# Editing a minibinder against diatom nucleoside diphosphate kinase

The starting design is a 69-residue, three-helix minibinder: GMQEKLDIMREMIQELRRQGDYRNAELIQRMLRRAERLAERWWREGDMAYYREAEELYMLAMRVFANAV

Its target is nucleoside diphosphate kinase from Bacillariophyta: MERTYIMIKPDGVQRGLIGEIIKRFEQKGYKLLAMKLVSPGQSHMETHYEDLAGKKFFPGLISYMTSGPVCAMVWEGANVVKEGRKMLGATMPSESACGTIRGDFCIEVGRNVCHGSDAVESAEKEIAHWFPEGVNAWESCEKDWVYEG

Binder helices 1 and 3 surround target F57, helix 2 meets target M92, E95 and V109, and binder N67 hydrogen-bonds to target K9 and N112. All structures and binding changes here are computed, not measured. Each step edits the parent, the best design so far.

## Step 1: F to R at position 65

Binder F65 rests against target F57. Is arginine likely to harm binding?

Result: Yes, likely very harmful. No reliable pose emerges, perhaps because a charge suits this nonpolar contact poorly.

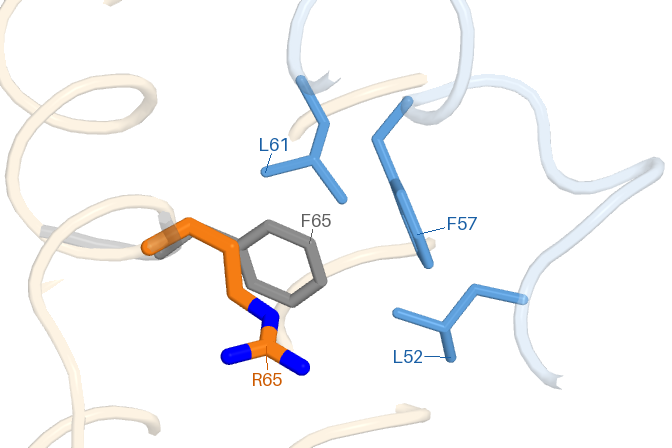
F to R at position 65, overlaid on the parent's pose, with the old side chain gray, the new orange, and target L52, F57 and L61 blue. These views use one predicted model apiece and draw its polar contacts as dashes; some don't hold up in repeat predictions, and the text doesn't count them.

## Step 2: K to R at position 5, A to G at position 25

Neither original residue steadily touches the target. True or false: variant and parent are predicted to bind about equally?

Result: True. The replacements make no lasting contact either, and the parent stays.

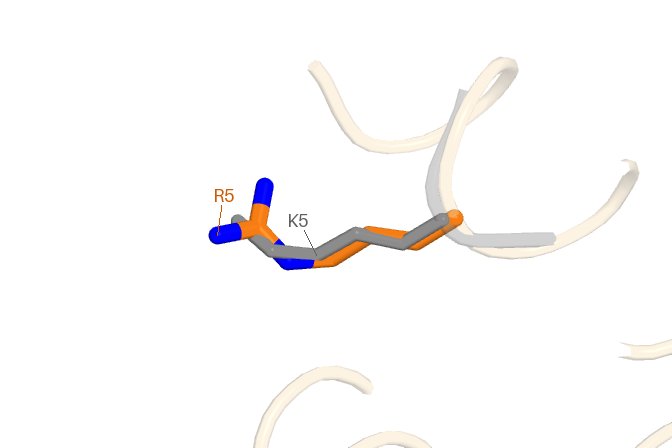
K to R at position 5, with no target residue nearby.

## Step 3: E to D at position 15

Binder E15 lies against target L52 and F57. How would the binder fare with aspartate?

Result: Likely worse than the parent. The pose is uncertain; a shorter side chain may not reach those residues.

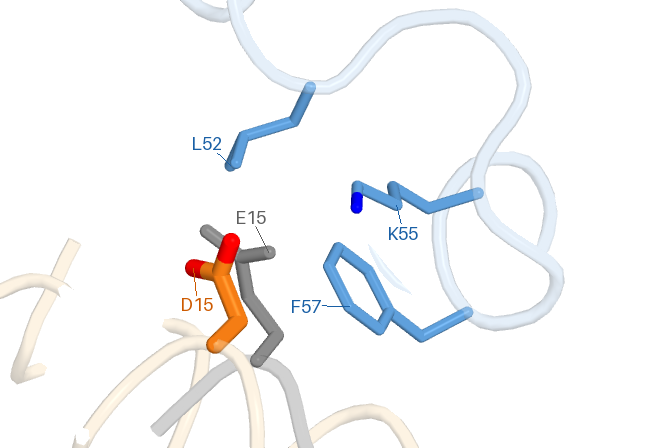
E to D at position 15, with target L52, K55 and F57.

## Step 4: N to S at position 24, L to Y at position 27

Binder N24 grazes target T91, while binder L27 contacts target M92 and V109. Which is predicted to bind more tightly, variant or parent?

Result: The variant, which becomes the parent. S24 brushes target T91 and M92, Y27 keeps leucine's partners, and binder E11 gains a hydrogen bond to target F57's backbone. The larger ring may pack better, but neither edit is tested alone.

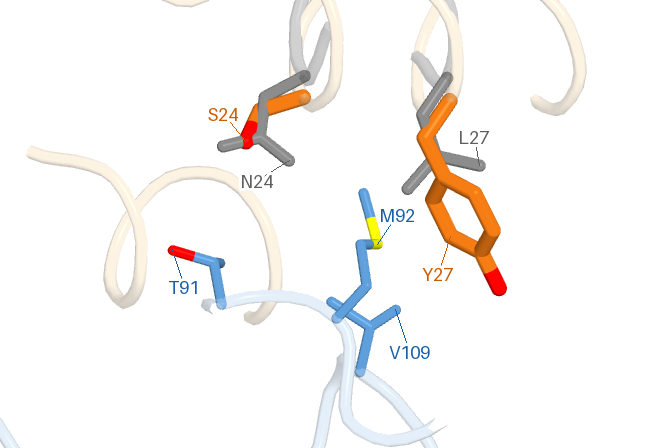
L to Y at position 27 and N to S at position 24, with target T91, M92 and V109.

## Step 5: A to M at position 66

Binder A66 touches target Y64. Is methionine likely to harm binding?

Result: Yes, likely severely. The binder has no dependable placement, suggesting that the parent's pose leaves methionine too little room.

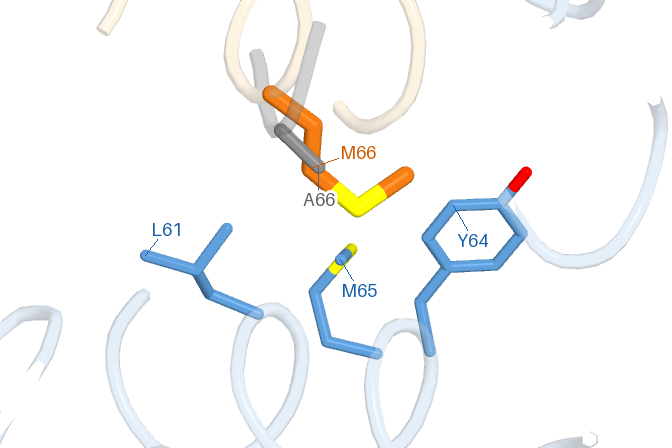
A to M at position 66, with target L61, Y64 and M65.

## Step 6: Q to R at position 19, A to M at position 66

Binder Q19 skims target L52, and binder A66 meets target Y64. True or false: predicted binding stays about the same?

Result: False; it is far worse, with no settled pose. Methionine alone does similar damage, so arginine cannot be blamed.

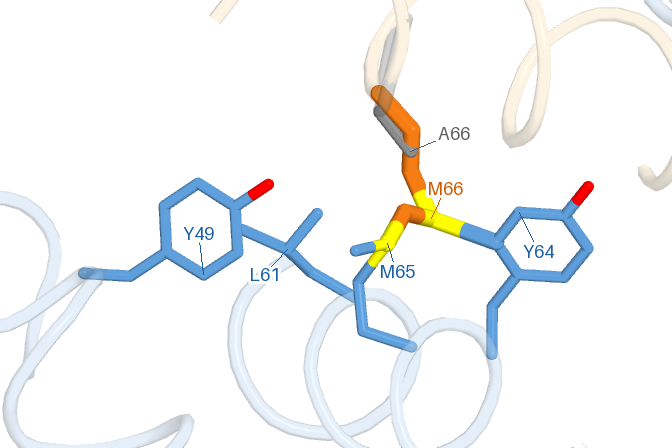
A to M at position 66, with target Y49, L61, Y64 and M65.

## Step 7: E to W at position 11, V to I at 64, F to M at 65, A to M at 66

Binder E11 contacts target K55, K56 and F57, hydrogen-bonding to the last two's backbones. Binder V64, F65 and A66 touch target V109, F57 and Y64, respectively. How would this variant fare?

Result: Likely better, and it becomes the parent. The pose shifts. W11 covers target L52, K55 and F57; I64 meets target M92; both new methionines touch target F57, and M66 also reaches target L61. Binder Q19 and D21 gain target D118 and T91, while binder I8 and M12 lose their contacts. The shift may make room for M66, though no single edit earns the credit.

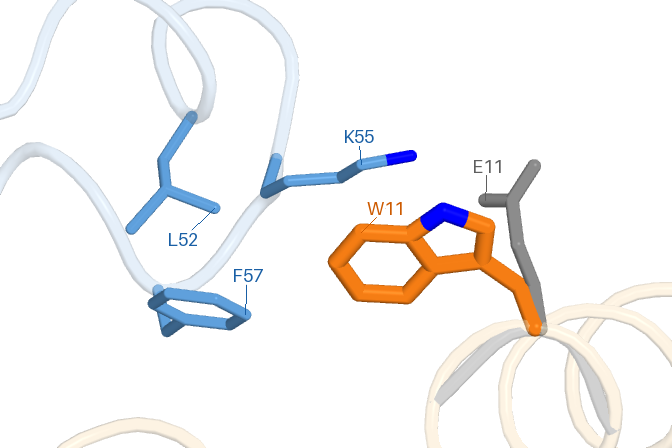
E to W at position 11, the old binder overlaid on the new pose, with target L52, K55 and F57.

## Step 8: M to I at position 62, N to V at position 67

Binder M62 touches target K56 and F57. Binder N67 contacts target V109 and G110, its backbone hydrogen-bonding to target N112. Which is predicted to bind more tightly, variant or parent?

Result: The parent. V67 keeps those partners and adds a backbone hydrogen bond to target K9, but I62 loses target K56 and binder A68 loses target T91. The lost packing may outweigh the gain.

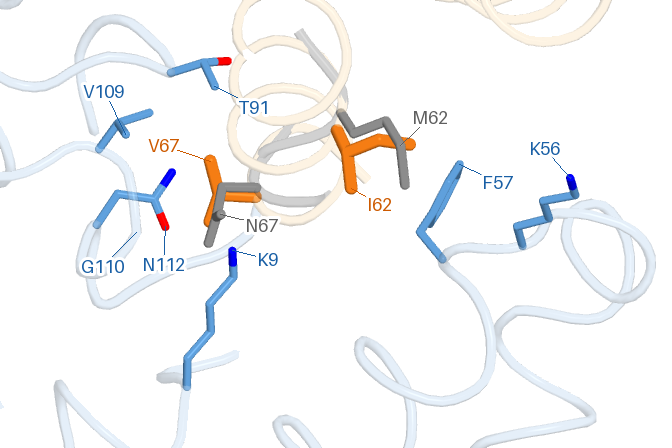
N to V at position 67 and M to I at position 62, with target K9, K56, F57 and N112.

## Step 9: R to E at position 37

Binder R37 has no stable target contact. Is reversing its charge likely to harm binding?

Result: No, likely neutral, presumably because glutamate also stays off the interface. The parent stays.

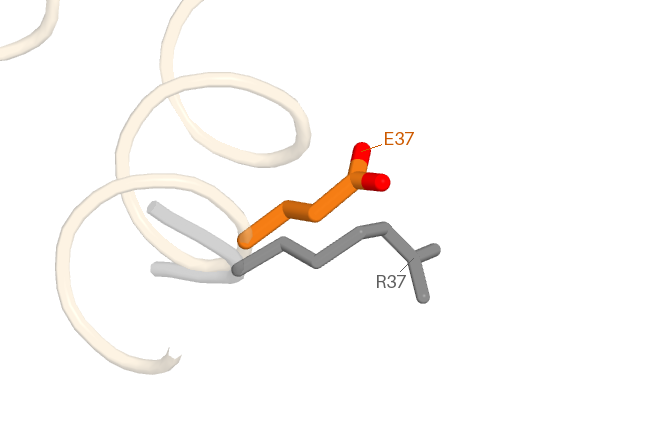
R to E at position 37, with no target residue nearby.

## Step 10: W to S at position 11, Q to W at 19, M to F at 65, A to T at 68

Binder W11 covers target L52, K55 and F57; binder Q19, M65 and A68 touch target D118, F57 and T91, respectively. True or false: predicted binding roughly matches the parent's?

Result: False; it is far worse, and the pose is unresolved. Losing tryptophan's broad surface is one plausible cause.

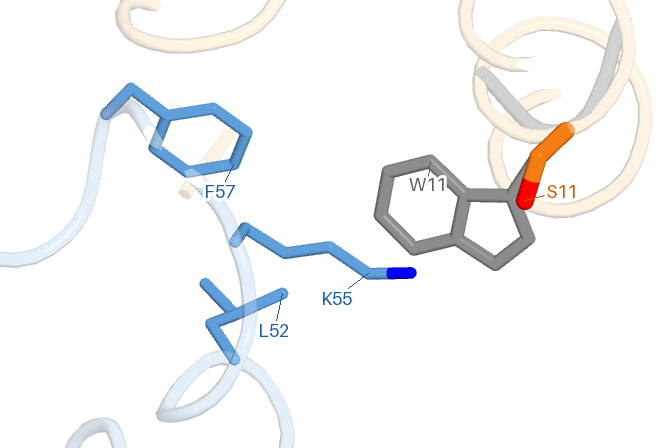
W to S at position 11, overlaid on the parent's pose, with target L52, K55 and F57.

## Step 11: Q to R at position 19

Binder Q19 leans on target D118. How would the binder fare with arginine?

Result: Likely better, and the edit carries forward. R19 forms salt bridges with target D51 and D118 and a backbone hydrogen bond to target R85. Pairing a positive charge with these acids probably explains the gain.

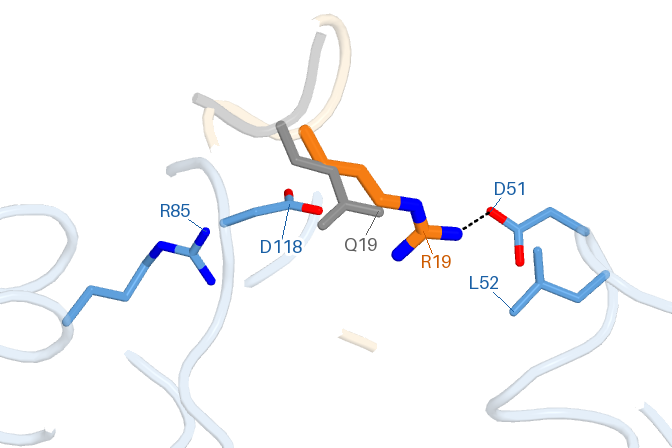
Q to R at position 19, with target D51, L52, R85 and D118.

## Step 12: E to S at position 15, N to R at position 67

Binder E15 sits near like-charged target D51; binder N67 engages target V109, G110 and N112. Which is expected to bind more tightly, variant or parent?

Result: The parent, by far. S15 makes no steady contact. R67 adds target K9 and Y64 as partners but approaches target R111, where repulsion may outweigh them.

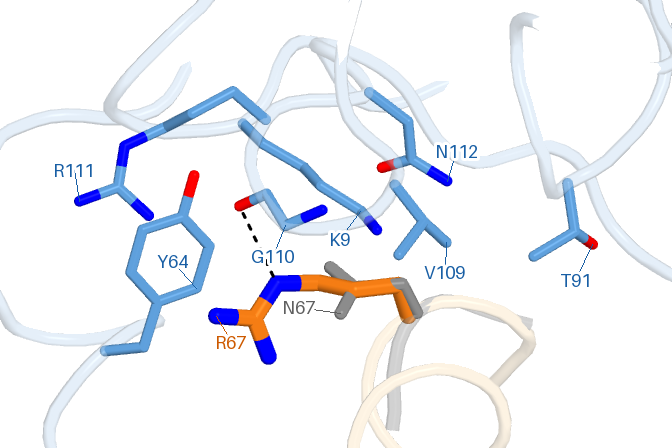
N to R at position 67, with target K9, Y64, G110, R111 and N112.

## Step 13: W to D at position 11, M to A at position 66

Binder W11 contacts target L52, K55 and F57; binder M66 contacts target F57, G60 and L61. Are these edits likely to harm binding?

Result: Yes, likely harmful. The pose shifts and several starting contacts return: D11 meets target K56 and F57, and A66 meets target Y64. Binder R19 loses its bond to target R85. The bulky pair may hold the parent's pose together.

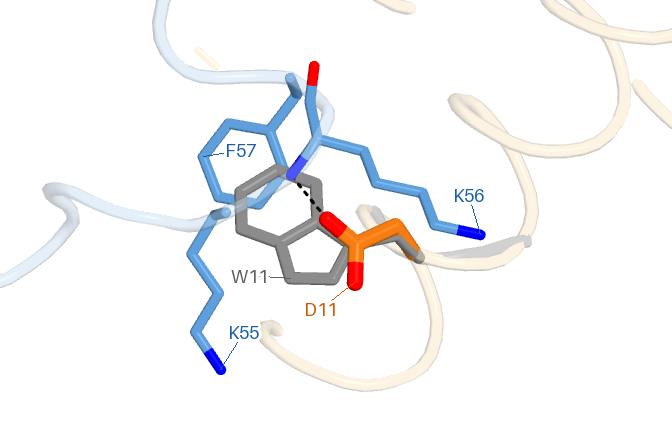
W to D at position 11, the old binder overlaid on the new pose, with target K55, K56 and F57.

## Step 14: R to K at position 19, D to G at position 21

Binder R19 bridges target D51 and D118; binder D21 hydrogen-bonds to target T91. True or false: predicted binding is about unchanged?

Result: False; it is far worse, without a trustworthy pose. Lysine may not span both acids, or glycine may loosen the loop and forfeit its hydrogen bond.

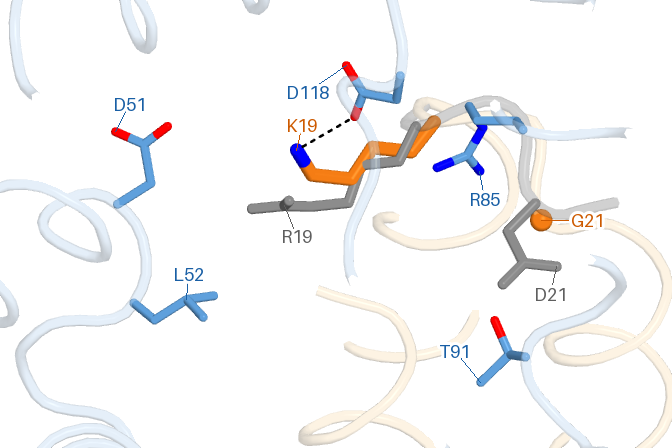
R to K at position 19 and D to G at position 21, with target D51, T91 and D118.

## Step 15: W to F at position 11, R to L at 18, R to Q at 23, M to G at 66

Binder W11 and M66 meet the patch around target F57; binder R18 and R23 pair with target D51 and E95, respectively. How would this variant fare?

Result: Likely far worse than the parent. Its placement is unclear; lost charges, smaller side chains and a helix weakened by glycine could all contribute.

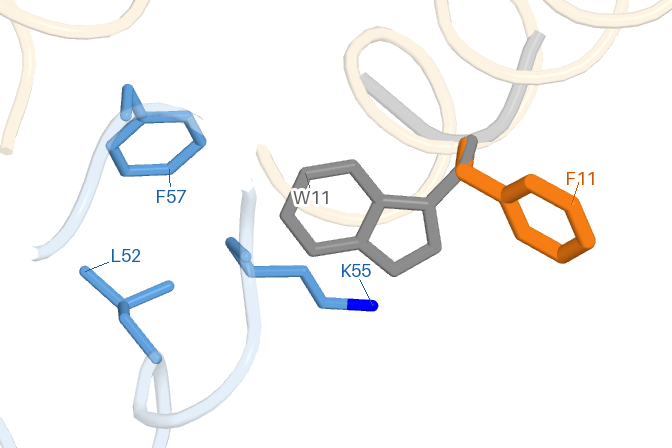
W to F at position 11, overlaid on the parent's pose, with target L52, K55 and F57.

## Step 16: D to E at position 21, Y to F at position 27

Binder D21 hydrogen-bonds to target T91; binder Y27 rests on target M92. Which is predicted to bind more tightly, variant or parent?

Result: The parent. Both contacts persist and E21 adds a salt bridge to target R85, but binder R19 loses its bond there and binder R23 loses packing against target E95. These exchanges do not clearly explain the decline.

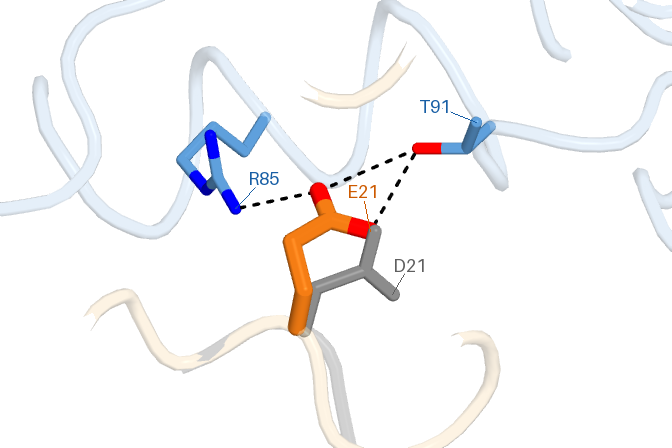
D to E at position 21, with target R85 and T91.

## What this target wants

The best design comes from step 11, carries the edits of steps 4 and 7, and is predicted to bind far better than the start, with a confidently modelled interface: GMQEKLDIMRWMIQELRRRGDYRSAEYIQRMLRRAERLAERWWREGDMAYYREAEELYMLAMRIMMNAV

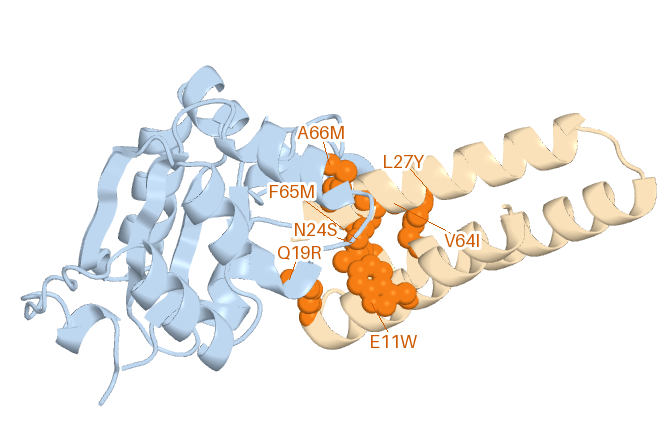
The final complex, target pale blue and binder pale orange, with side chains changed from the start as orange spheres.

The predictions favor large nonpolar side chains around target L52, F57 and L61, supplied by binder W11, M65 and M66. Methionine at 66 succeeds only alongside companion edits and a shifted pose. Binder Y27 and I64 cover target M92, though neither is tested alone.

They also favor positive charges facing the target's acids, most clearly binder R19 at target D51 and D118, with binder R18 and R23 adding salt bridges. The best design keeps short polar residues at 21 and 67, beside target T91 and N112.

The predictions argue against arginine at binder position 65 and, less certainly because the edits come in groups, against shrinking W11, removing salt bridges or placing positive charge near target R111. Edits away from the interface change little.